# Side-chain replacements in an antibody against an IclR domain protein

The target was an IclR helix-turn-helix domain-containing protein from Actinomadura.

Target sequence: MASEKQSMVRSLQRGLQLMNAVGEQGPVHAKQLARHTGVPLATVYHLLRTLLHDRYVVRLGDGSYVLGPALHAAHGGSTRYAVAAMDAKRCEI

Starting antibody Fv, with heavy (HC) and light (LC) chains each numbered sequentially: VH: EVKLVESGGGLVKPGGSLKLSCTASGITLSKIFISWVRQIPEKRLEWVASISSDGSSSYPDSVKGRFTISRDNVRNILYLQMSSLRSEDTALYYCARLYQPQYWGQGTLVTVSS VL: DIVMTQAAFSNPVTLGTSASISCRSTKSLVSSSGFQFLYWYLQKPGQSPQLLIYQNYIRASGVPDRFSSSGSGTDFTLRISRVEAEDVGVYYCAQFYSRPYTFGGGTKLEIK

A model of the two together, with the target as the first chain:
Amino acid sequence: MASEKQSMVRSLQRGLQLMNAVGEQGPVHAKQLARHTGVPLATVYHLLRTLLHDRYVVRLGDGSYVLGPALHAAHGGSTRYAVAAMDAKRCEI
Amino acid sequence: EVKLVESGGGLVKPGGSLKLSCTASGITLSKIFISWVRQIPEKRLEWVASISSDGSSSYPDSVKGRFTISRDNVRNILYLQMSSLRSEDTALYYCARLYQPQYWGQGTLVTVSS
Amino acid sequence: DIVMTQAAFSNPVTLGTSASISCRSTKSLVSSSGFQFLYWYLQKPGQSPQLLIYQNYIRASGVPDRFSSSGSGTDFTLRISRVEAEDVGVYYCAQFYSRPYTFGGGTKLEIK
Repeated sequence: MASEKQSMVRSLQRGLQLMNAVGEQGPVHAKQLARHTGVPLATVYHLLRTLLHDRYVVRLGDGSYVLGPALHAAHGGSTRYAVAAMDAKRCEI
Repeated sequence: EVKLVESGGGLVKPGGSLKLSCTASGITLSKIFISWVRQIPEKRLEWVASISSDGSSSYPDSVKGRFTISRDNVRNILYLQMSSLRSEDTALYYCARLYQPQYWGQGTLVTVSS
Repeated sequence: DIVMTQAAFSNPVTLGTSASISCRSTKSLVSSSGFQFLYWYLQKPGQSPQLLIYQNYIRASGVPDRFSSSGSGTDFTLRISRVEAEDVGVYYCAQFYSRPYTFGGGTKLEIK
């Protein structure tokens, strides 16, 4: 599918979609995430690698995923996770 | 507001069976990971079952084969079917979401005694 | 199984002073990304458990900043500064890193 608009970054949009699914369904496995989001499983693994590296998700001992502490730290310690804190301009802060 | 309300506890003889219910409002059970946790009176908490959003379940060895977690997605009710009950299963049973945001019910008491 | 160990009682504390509650696990709770999967709960008299701290470092919503947790790997400490009367109850540590999920035996906080 072509990008929805020139100003959107598809991989970031999918990464945010995965984080929302992890927050709702977690602990959740990658196959479940792929089914829920419609993102191909291989793409889910690639995006999870980045989210793990930057601590936006963490992997439990059984291989499932829950949200990690990076959103909390980026939001100044609030437990509220605002989508605006994850916009493309701020995703590496 | 999220509410979890347990019911179905009571007195049962060893070897007997009991089915606990947890009625949820303000949250959709089919979309979350949810658990049963029991508390031996005035003592420790023990995890006894979980069911994921895709319906897969897990149990510790202490109850595996005797307890079954399930849910009714239409009525938004979580169940714990307990069989071959033993005196050590006597506890207050909570349904709970253990990960954030966390929710706990008030518990329903199961007493296994001759 | 990962065993979580707590002393049954803390030393009684005077209101307004600090308290510490210890928890030890038989296995490291550190994930491959370096985060620690230790949880702290408070159970006040007559109530269900309430989550205080998750992933060892993050206070749950509505939890005052006088609650903090520290430690590494297998040894963890919940610290309560400026203890208030509402802090009375039993404090449980828990791990949800590896099945079976396990809780400590609880530490009762008492006020002098």

All structures and binding outcomes here were predicted by computation, and none came from an assay.

## Mutant 1

In our computational screen, LC F37M with LC R99K was predicted to strengthen binding. Methionine lay against target V58 and L60, as phenylalanine had, and lysine kept arginine's salt bridge to target D62. A flexible side chain may have suited that hydrophobic patch, but the unchanged contacts did not explain the gain. This mutant became the current lead.

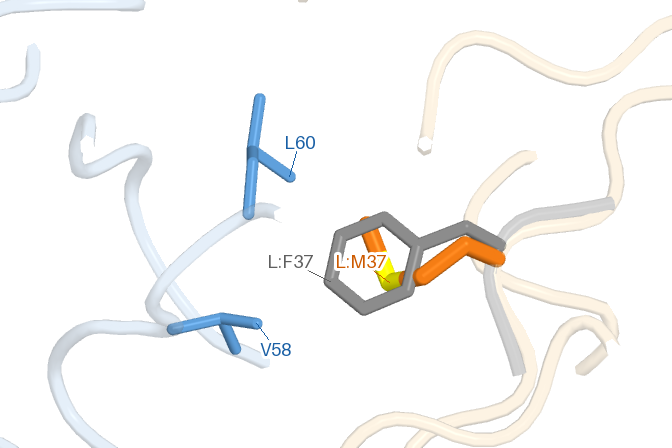
LC F37M beside target V58 and L60, with the old side chain gray, the new one orange and target residues blue. Throughout, dashed lines are the polar contacts of just the one model drawn; the discussion ignores those that don't recur across predictions.

## Mutant 2

When HC R97D and LC S31N were introduced into the current lead, predicted binding declined sharply. HC R97 had hydrogen-bonded to the backbone of target G23 and E24, whereas LC S31 had only grazed target R59. The mutant could not be placed reliably on the target. Aspartate is short and cannot donate arginine's hydrogen bonds, a plausible cause, although the LC replacement may have contributed. Neither was kept.

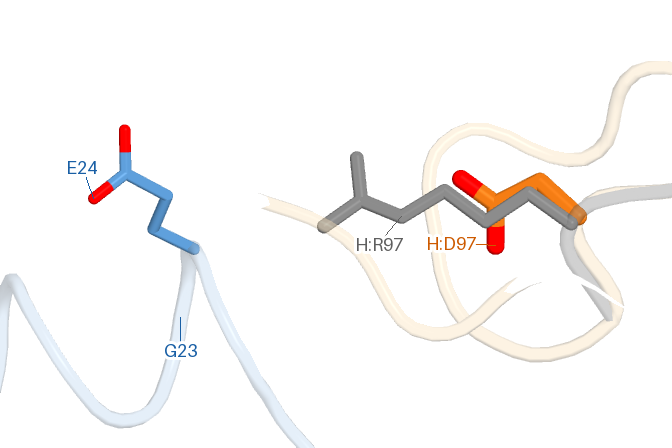
HC R97D, overlaid on the earlier pose, with target G23 and E24.

## Mutant 3

With LC Y57R and LC I58P, affinity was expected to stay roughly put. The antibody shifted, and arginine found no lasting partner where tyrosine had rested against target Y81, A82 and A85. Proline, like isoleucine, met target P69 and H72. The tyrosine's contacts therefore seemed dispensable, and the current lead stood.

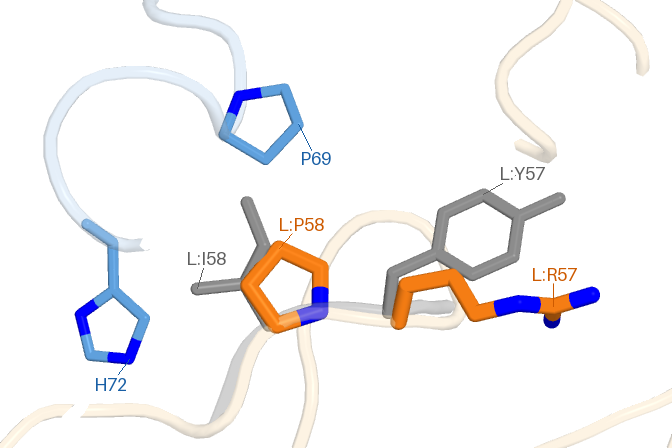
LC Y57R and LC I58P with target P69 and H72.

## Mutant 4

Put simply, HC T28I with LC F35V made the modelled binder stick much more tightly. HC position 28 had no consistent target contact before or after. Valine kept phenylalanine's contacts with target R55, V58 and P69 but lost M86, while LC Y57 left target A85. A compact hydrophobic group may have fitted more comfortably than a ring, though its effect was not isolated. Both replacements entered the current lead.

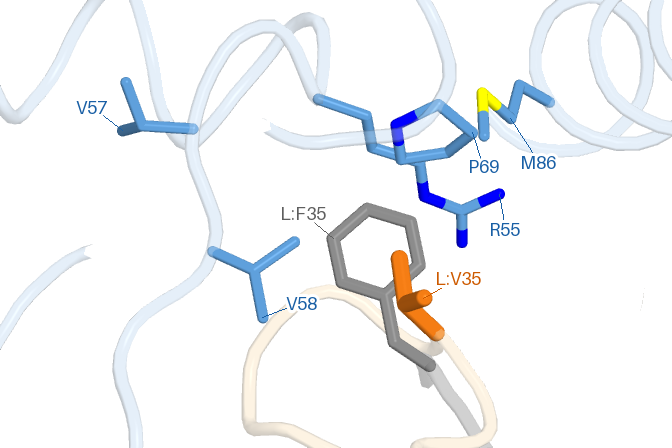
LC F35V among target R55, V57, V58, P69 and M86.

## Mutant 5

In our screen, HC F33M, HC D54N and LC Y97K together were predicted to weaken binding greatly. No dependable bound arrangement emerged. Previously, HC F33 had touched target P27, HC D54 had met target Q32 and paired with R35, and LC Y97 had covered target L60 and G61. Removing two rings and a negative charge at once left the cause uncertain. All three replacements were dropped.

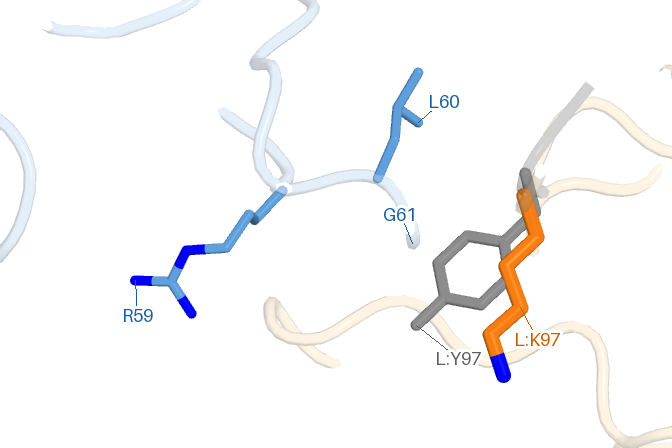
LC Y97K, overlaid on the earlier pose, with target R59, L60 and G61.

## Mutant 6

When LC S31Y and LC I58Y were introduced, computed binding fell steeply. LC Y31 reached target L60, where serine had only brushed V58 and R59, and LC Y58 exchanged target P69 and H72 for L67 and A82. The antibody moved, costing HC R97 its bond to target E24, LC V35 its contact with target R55, and LC M37 its contact with target V58. The added bulk probably displaced a better fit, and the mutant was discarded.

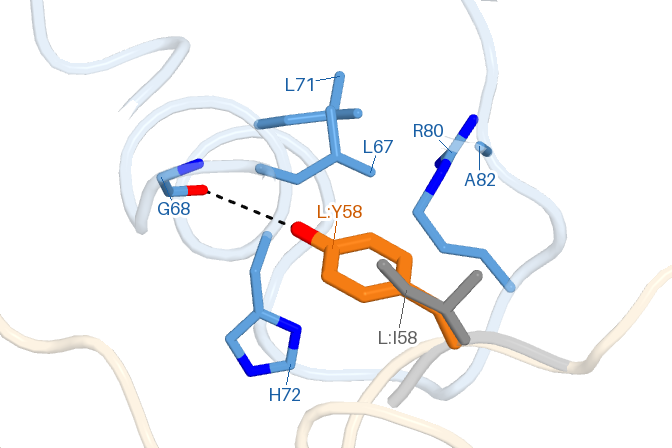
LC I58Y near target L67, H72 and A82.

## Mutant 7

Given LC S33K and LC R59K, predicted affinity hardly moved. LC K33 added contact with target L52 and retained the backbone hydrogen bond to target R55, which needs no particular side chain. LC position 59 remained peripheral, skimming target H72 instead of S78. LC Y97 lost its packing against target G61, perhaps offsetting any gain. Neither replacement was adopted.

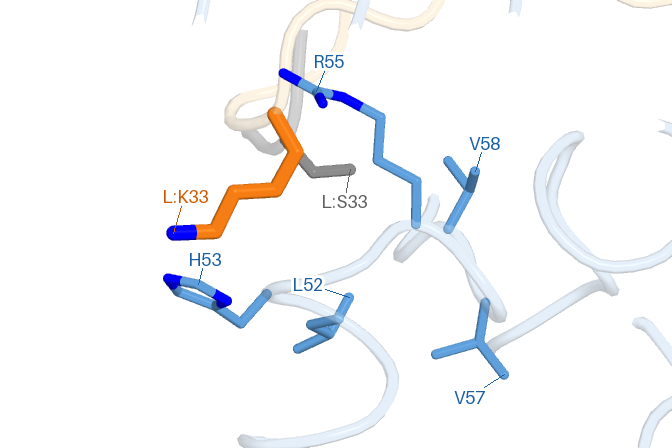
LC S33K near target L52, H53 and R55.

## Mutant 8

In short, HC K31D with LC Y97A made the binder stick far less tightly in the prediction. Aspartate put a negative charge beside target E24, where a positive lysine had rested. Alanine scarcely reached target L60 and G61, and the backbone hydrogen bond to G61 disappeared. Repulsion and lost aromatic packing were both plausible causes. The current lead was retained.

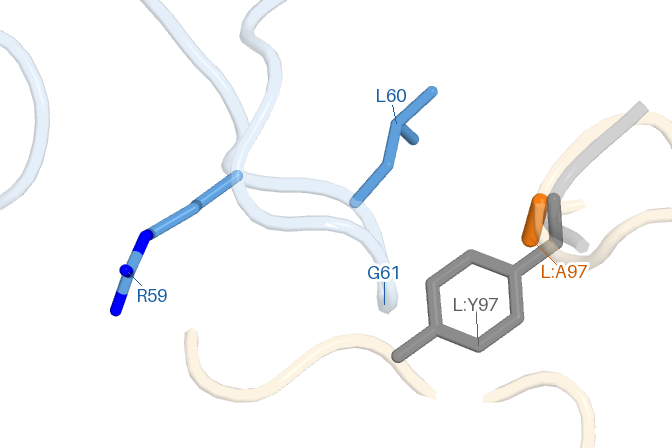
LC Y97A beside target R59, L60 and G61.

## Mutant 9

Our screen predicted that LC V35Y with LC Y57M would weaken binding severely. LC Y35 kept target R55 and P69 but lost V58. LC M57 retained target Y81, adding P69 and a backbone hydrogen bond with A82. However, the antibody shifted and LC S33 lost its bond to target R55. Together with mutant 4, this suggested that LC position 35 accommodated aromatic rings poorly. Both replacements were dropped.

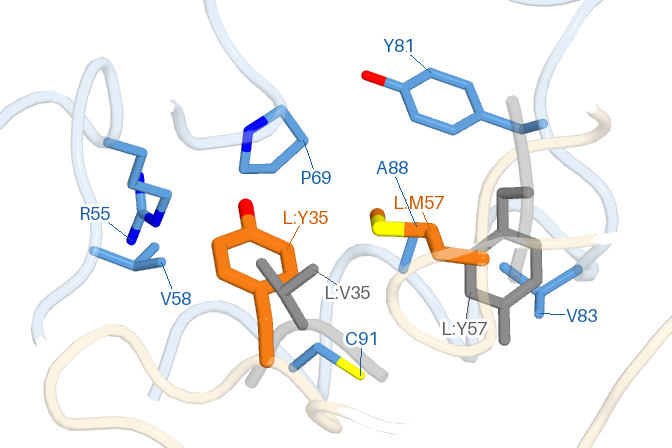
LC V35Y and LC Y57M with target R55, V58, P69 and Y81.

## Mutant 10

When HC F33Y and HC Y99F were introduced, predicted binding improved. One ring gained a hydroxyl and the other lost one. HC Y33 reached target G26 as well as P27, while HC F99 stayed against target P27, L60 and V66. That nonpolar patch may have preferred a ring without a polar tip, although either replacement could have helped. Both were carried forward.

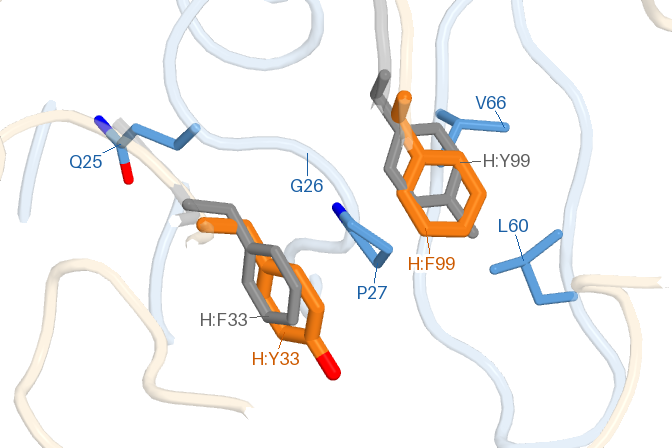
HC F33Y and HC Y99F with target G26, P27, L60 and V66.

## Mutant 11

With LC S31R and LC S32M, affinity was expected to decrease substantially. Both serines had made only glancing contact. Arginine now pressed against target V58 and L60 and bonded to the R59 backbone, while methionine reached target C91. In the shifted complex, LC Y97 lost its packing with target L60 and G61, and LC M37 traded target V58 for L60. The larger residues apparently competed with established contacts, and neither was kept.

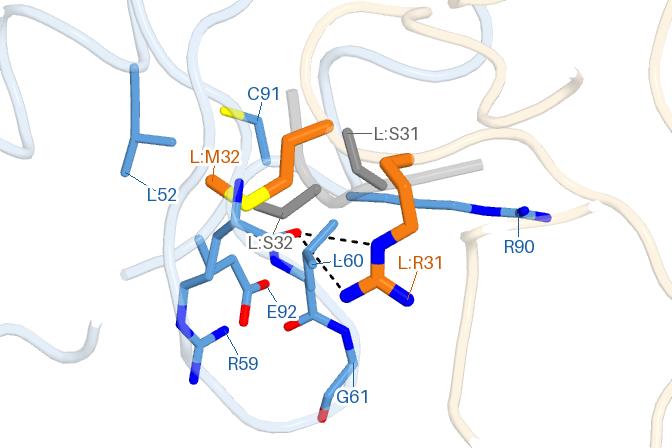
LC S31R and LC S32M with target R59, L60, G61 and C91.

## Mutant 12

Put simply, HC D54F with LC Y57F left the modelled binder sticking much as before. HC F54 gave up the salt bridge to target R35 but lay against Q25, V28, Q32 and H36, and HC S53 lost its hydrogen bond to target Q25. LC F57 kept target Y81 and exchanged A84 for R80. New packing may have balanced the lost polar interactions. The current lead stood.

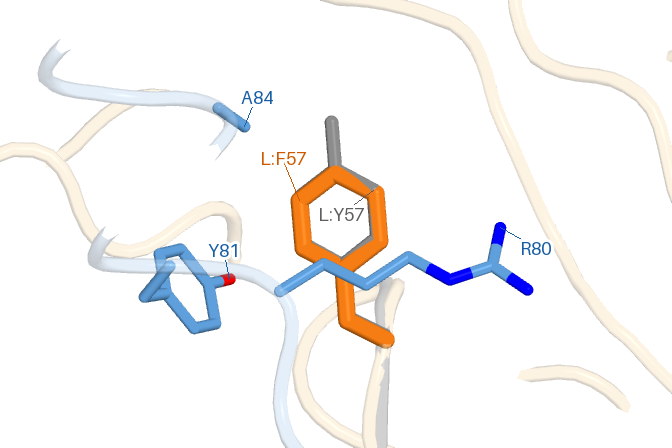
LC Y57F beside target R80, Y81 and A84.

## Mutant 13

In our screen, LC Y57F, LC I58D and LC F96Y were predicted to leave binding essentially unchanged. As the antibody shifted, LC F57 left target Y81 and A84, and LC D58 only skimmed target P69 and H72, where isoleucine had nestled. Either ring at LC position 96 just grazed target L60. Close packing at LC positions 57 and 58 appeared to matter little. None of the three was adopted.

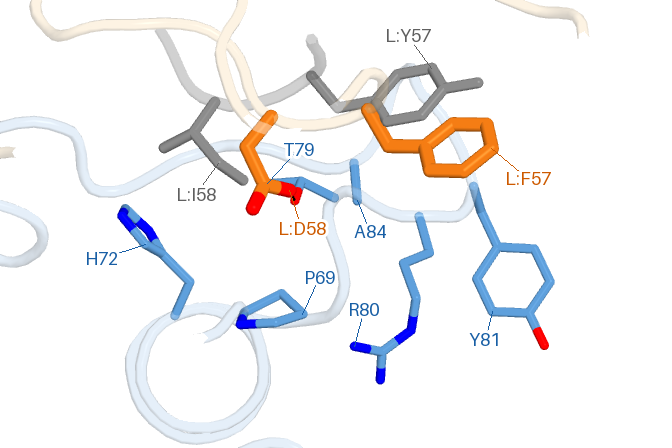
LC Y57F and LC I58D with target P69, H72, R80 and Y81.

## Mutant 14

When HC Y33H and LC Y57E were introduced, computed binding held about steady. Histidine kept target P27 but lost G26. Glutamate left target Y81 and A84 for contact with P69 and a salt bridge to R55. Meanwhile, LC S33 exchanged its hydrogen bond with target R55 for one with the L52 backbone. Gains and losses seemingly cancelled, and the current lead remained.

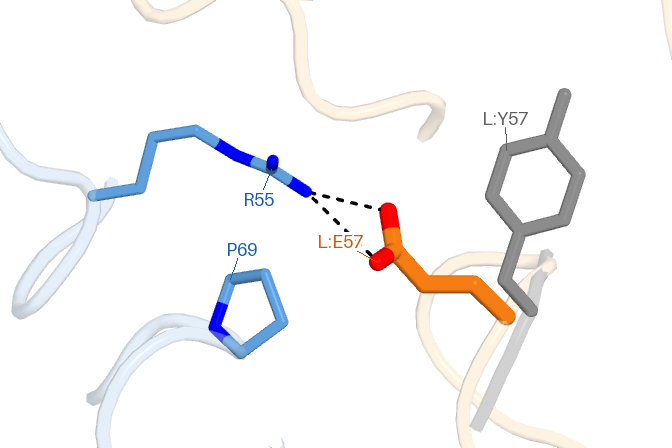
LC Y57E with target R55 and P69.

## Mutant 15

Given HC S52T and LC G34L, affinity was expected to stay about level. Threonine, like serine, only brushed target Q32, while leucine leaned on target R55, which glycine had hardly reached. LC S33 gained a bond to the target L52 backbone, but HC S53 lost target Q25 and LC M37 moved from target V58 to L60. This looked like another even trade, and neither replacement was kept.

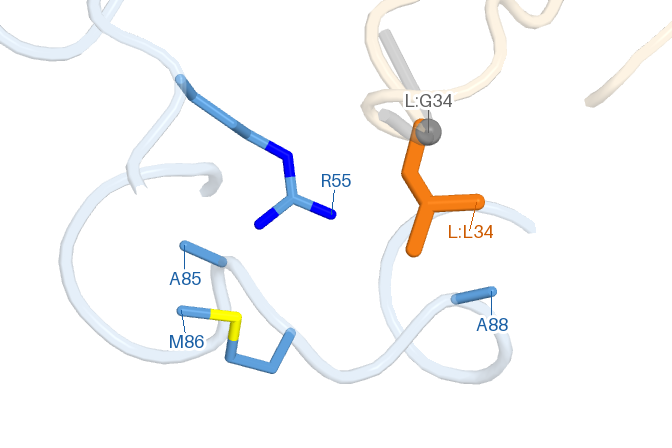
LC G34L near target R55, A85, M86 and A88.

## Mutant 16

In short, HC S53T, LC L29V and LC S33N made the modelled binder stick more tightly. Threonine preserved serine's hydrogen bond and packing with target Q25, and LC position 29 still had no regular partner. Asparagine kept the backbone bond to target R55 and added hydrogen bonds to the backbone of L52 and V57, while LC M37 gained target L60. The amide's extra reach offered the likeliest explanation. All three replacements joined the current lead.

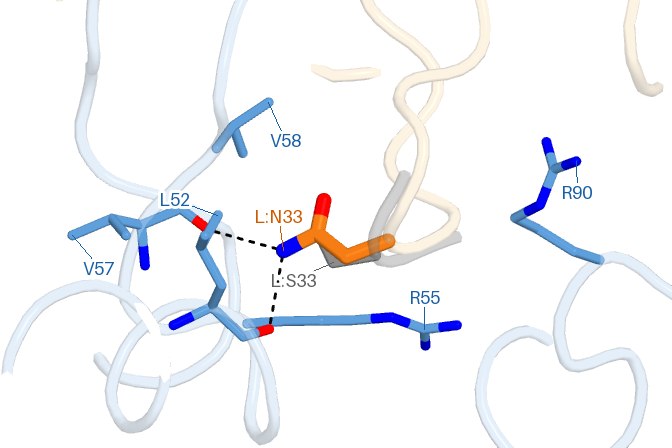
LC S33N with target L52, R55 and V57.

## Mutant 17

Our screen predicted that LC Q36N, LC I58N and LC F96L would leave binding about the same. LC position 36 still lacked steady contact, and LC position 96 still only grazed target L60. The antibody shifted, LC N58 kept just a trace of isoleucine's contact with target P69 and lost H72, and LC Y57 left target Y81. This region again seemed forgiving. The current lead was unchanged.

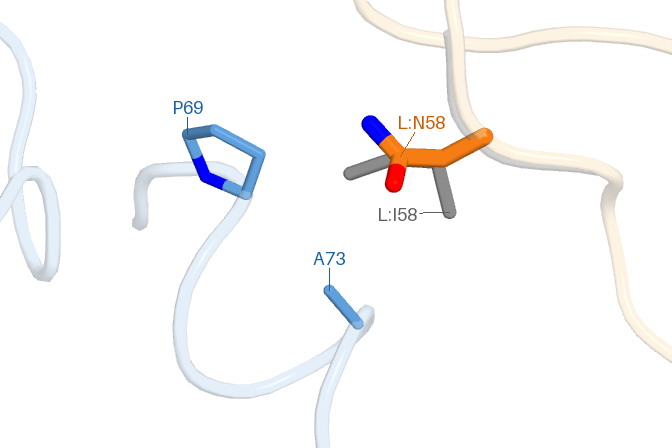
LC I58N near target P69 and A73.

## Mutant 18

When HC Y33G and HC T53S were introduced, predicted binding held roughly steady. Glycine lost the ring's packing against target G26 and P27. Serine still touched target Q25 but without a hydrogen bond, and HC S52 lost its bond to target Q32. This tolerance hinted that the earlier gains owed more to HC F99 and LC N33 than to HC Y33 and HC T53. Neither replacement was carried forward.

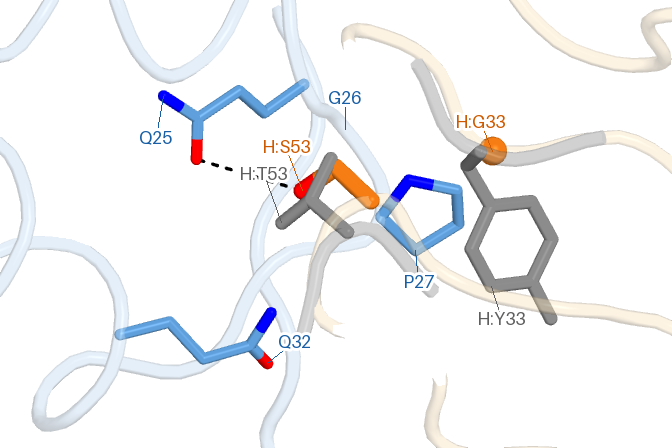
HC Y33G and HC T53S with target Q25, G26, P27 and Q32.

## The final design

Mutant 16 was the best overall, with a confidently modelled interface and far stronger predicted binding than the start. It carried T28I, F33Y, S53T and Y99F in the HC, and L29V, S33N, F35V, F37M and R99K in the LC.

Final sequence: VH: EVKLVESGGGLVKPGGSLKLSCTASGIILSKIYISWVRQIPEKRLEWVASISTDGSSSYPDSVKGRFTISRDNVRNILYLQMSSLRSEDTALYYCARLFQPQYWGQGTLVTVSS VL: DIVMTQAAFSNPVTLGTSASISCRSTKSVVSSNGVQMLYWYLQKPGQSPQLLIYQNYIRASGVPDRFSSSGSGTDFTLRISRVEAEDVGVYYCAQFYSKPYTFGGGTKLEIK

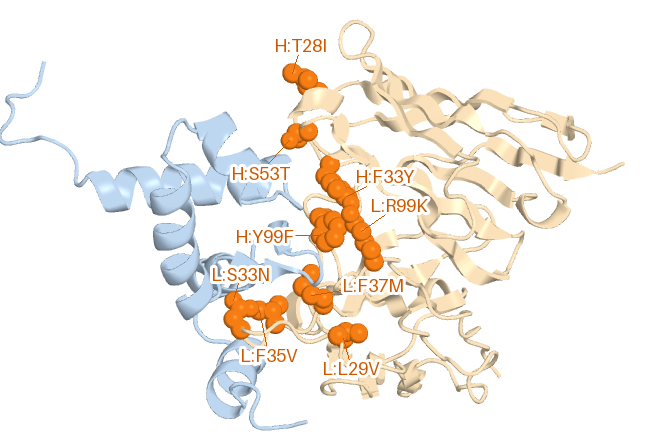
The whole final complex, with the target pale blue, the binder pale orange and side chains that differ from the start as orange spheres.

## What this target wants from a binder

Because replacements always came in groups, preferences at single positions remained inferences. The predictions favored nonpolar cover for target P27, V58, L60, V66 and P69, supplied by a compact LC V35, a flexible LC M37 and aromatic HC F99. They also favored keeping the ring of LC Y97 against target L60 and G61.

Around that patch, the favored designs offered hydrogen-bond donors to the target backbone: HC R97 to target G23 and E24, and LC N33 to target L52 and V57. They also placed positive side chains by acidic ones, with HC K31 at target E24 and LC K99 at target D62. HC positions 33 and 54 and LC positions 57 and 58 were more permissive, each accepting some very different chemistry.

The predictions argued against enlarging LC S31, placing a ring at LC position 35, removing the ring of LC Y97, or putting aspartate near target E24. Above all, they disfavored bulky replacements that made new contacts at the expense of established ones around target V58 and L60.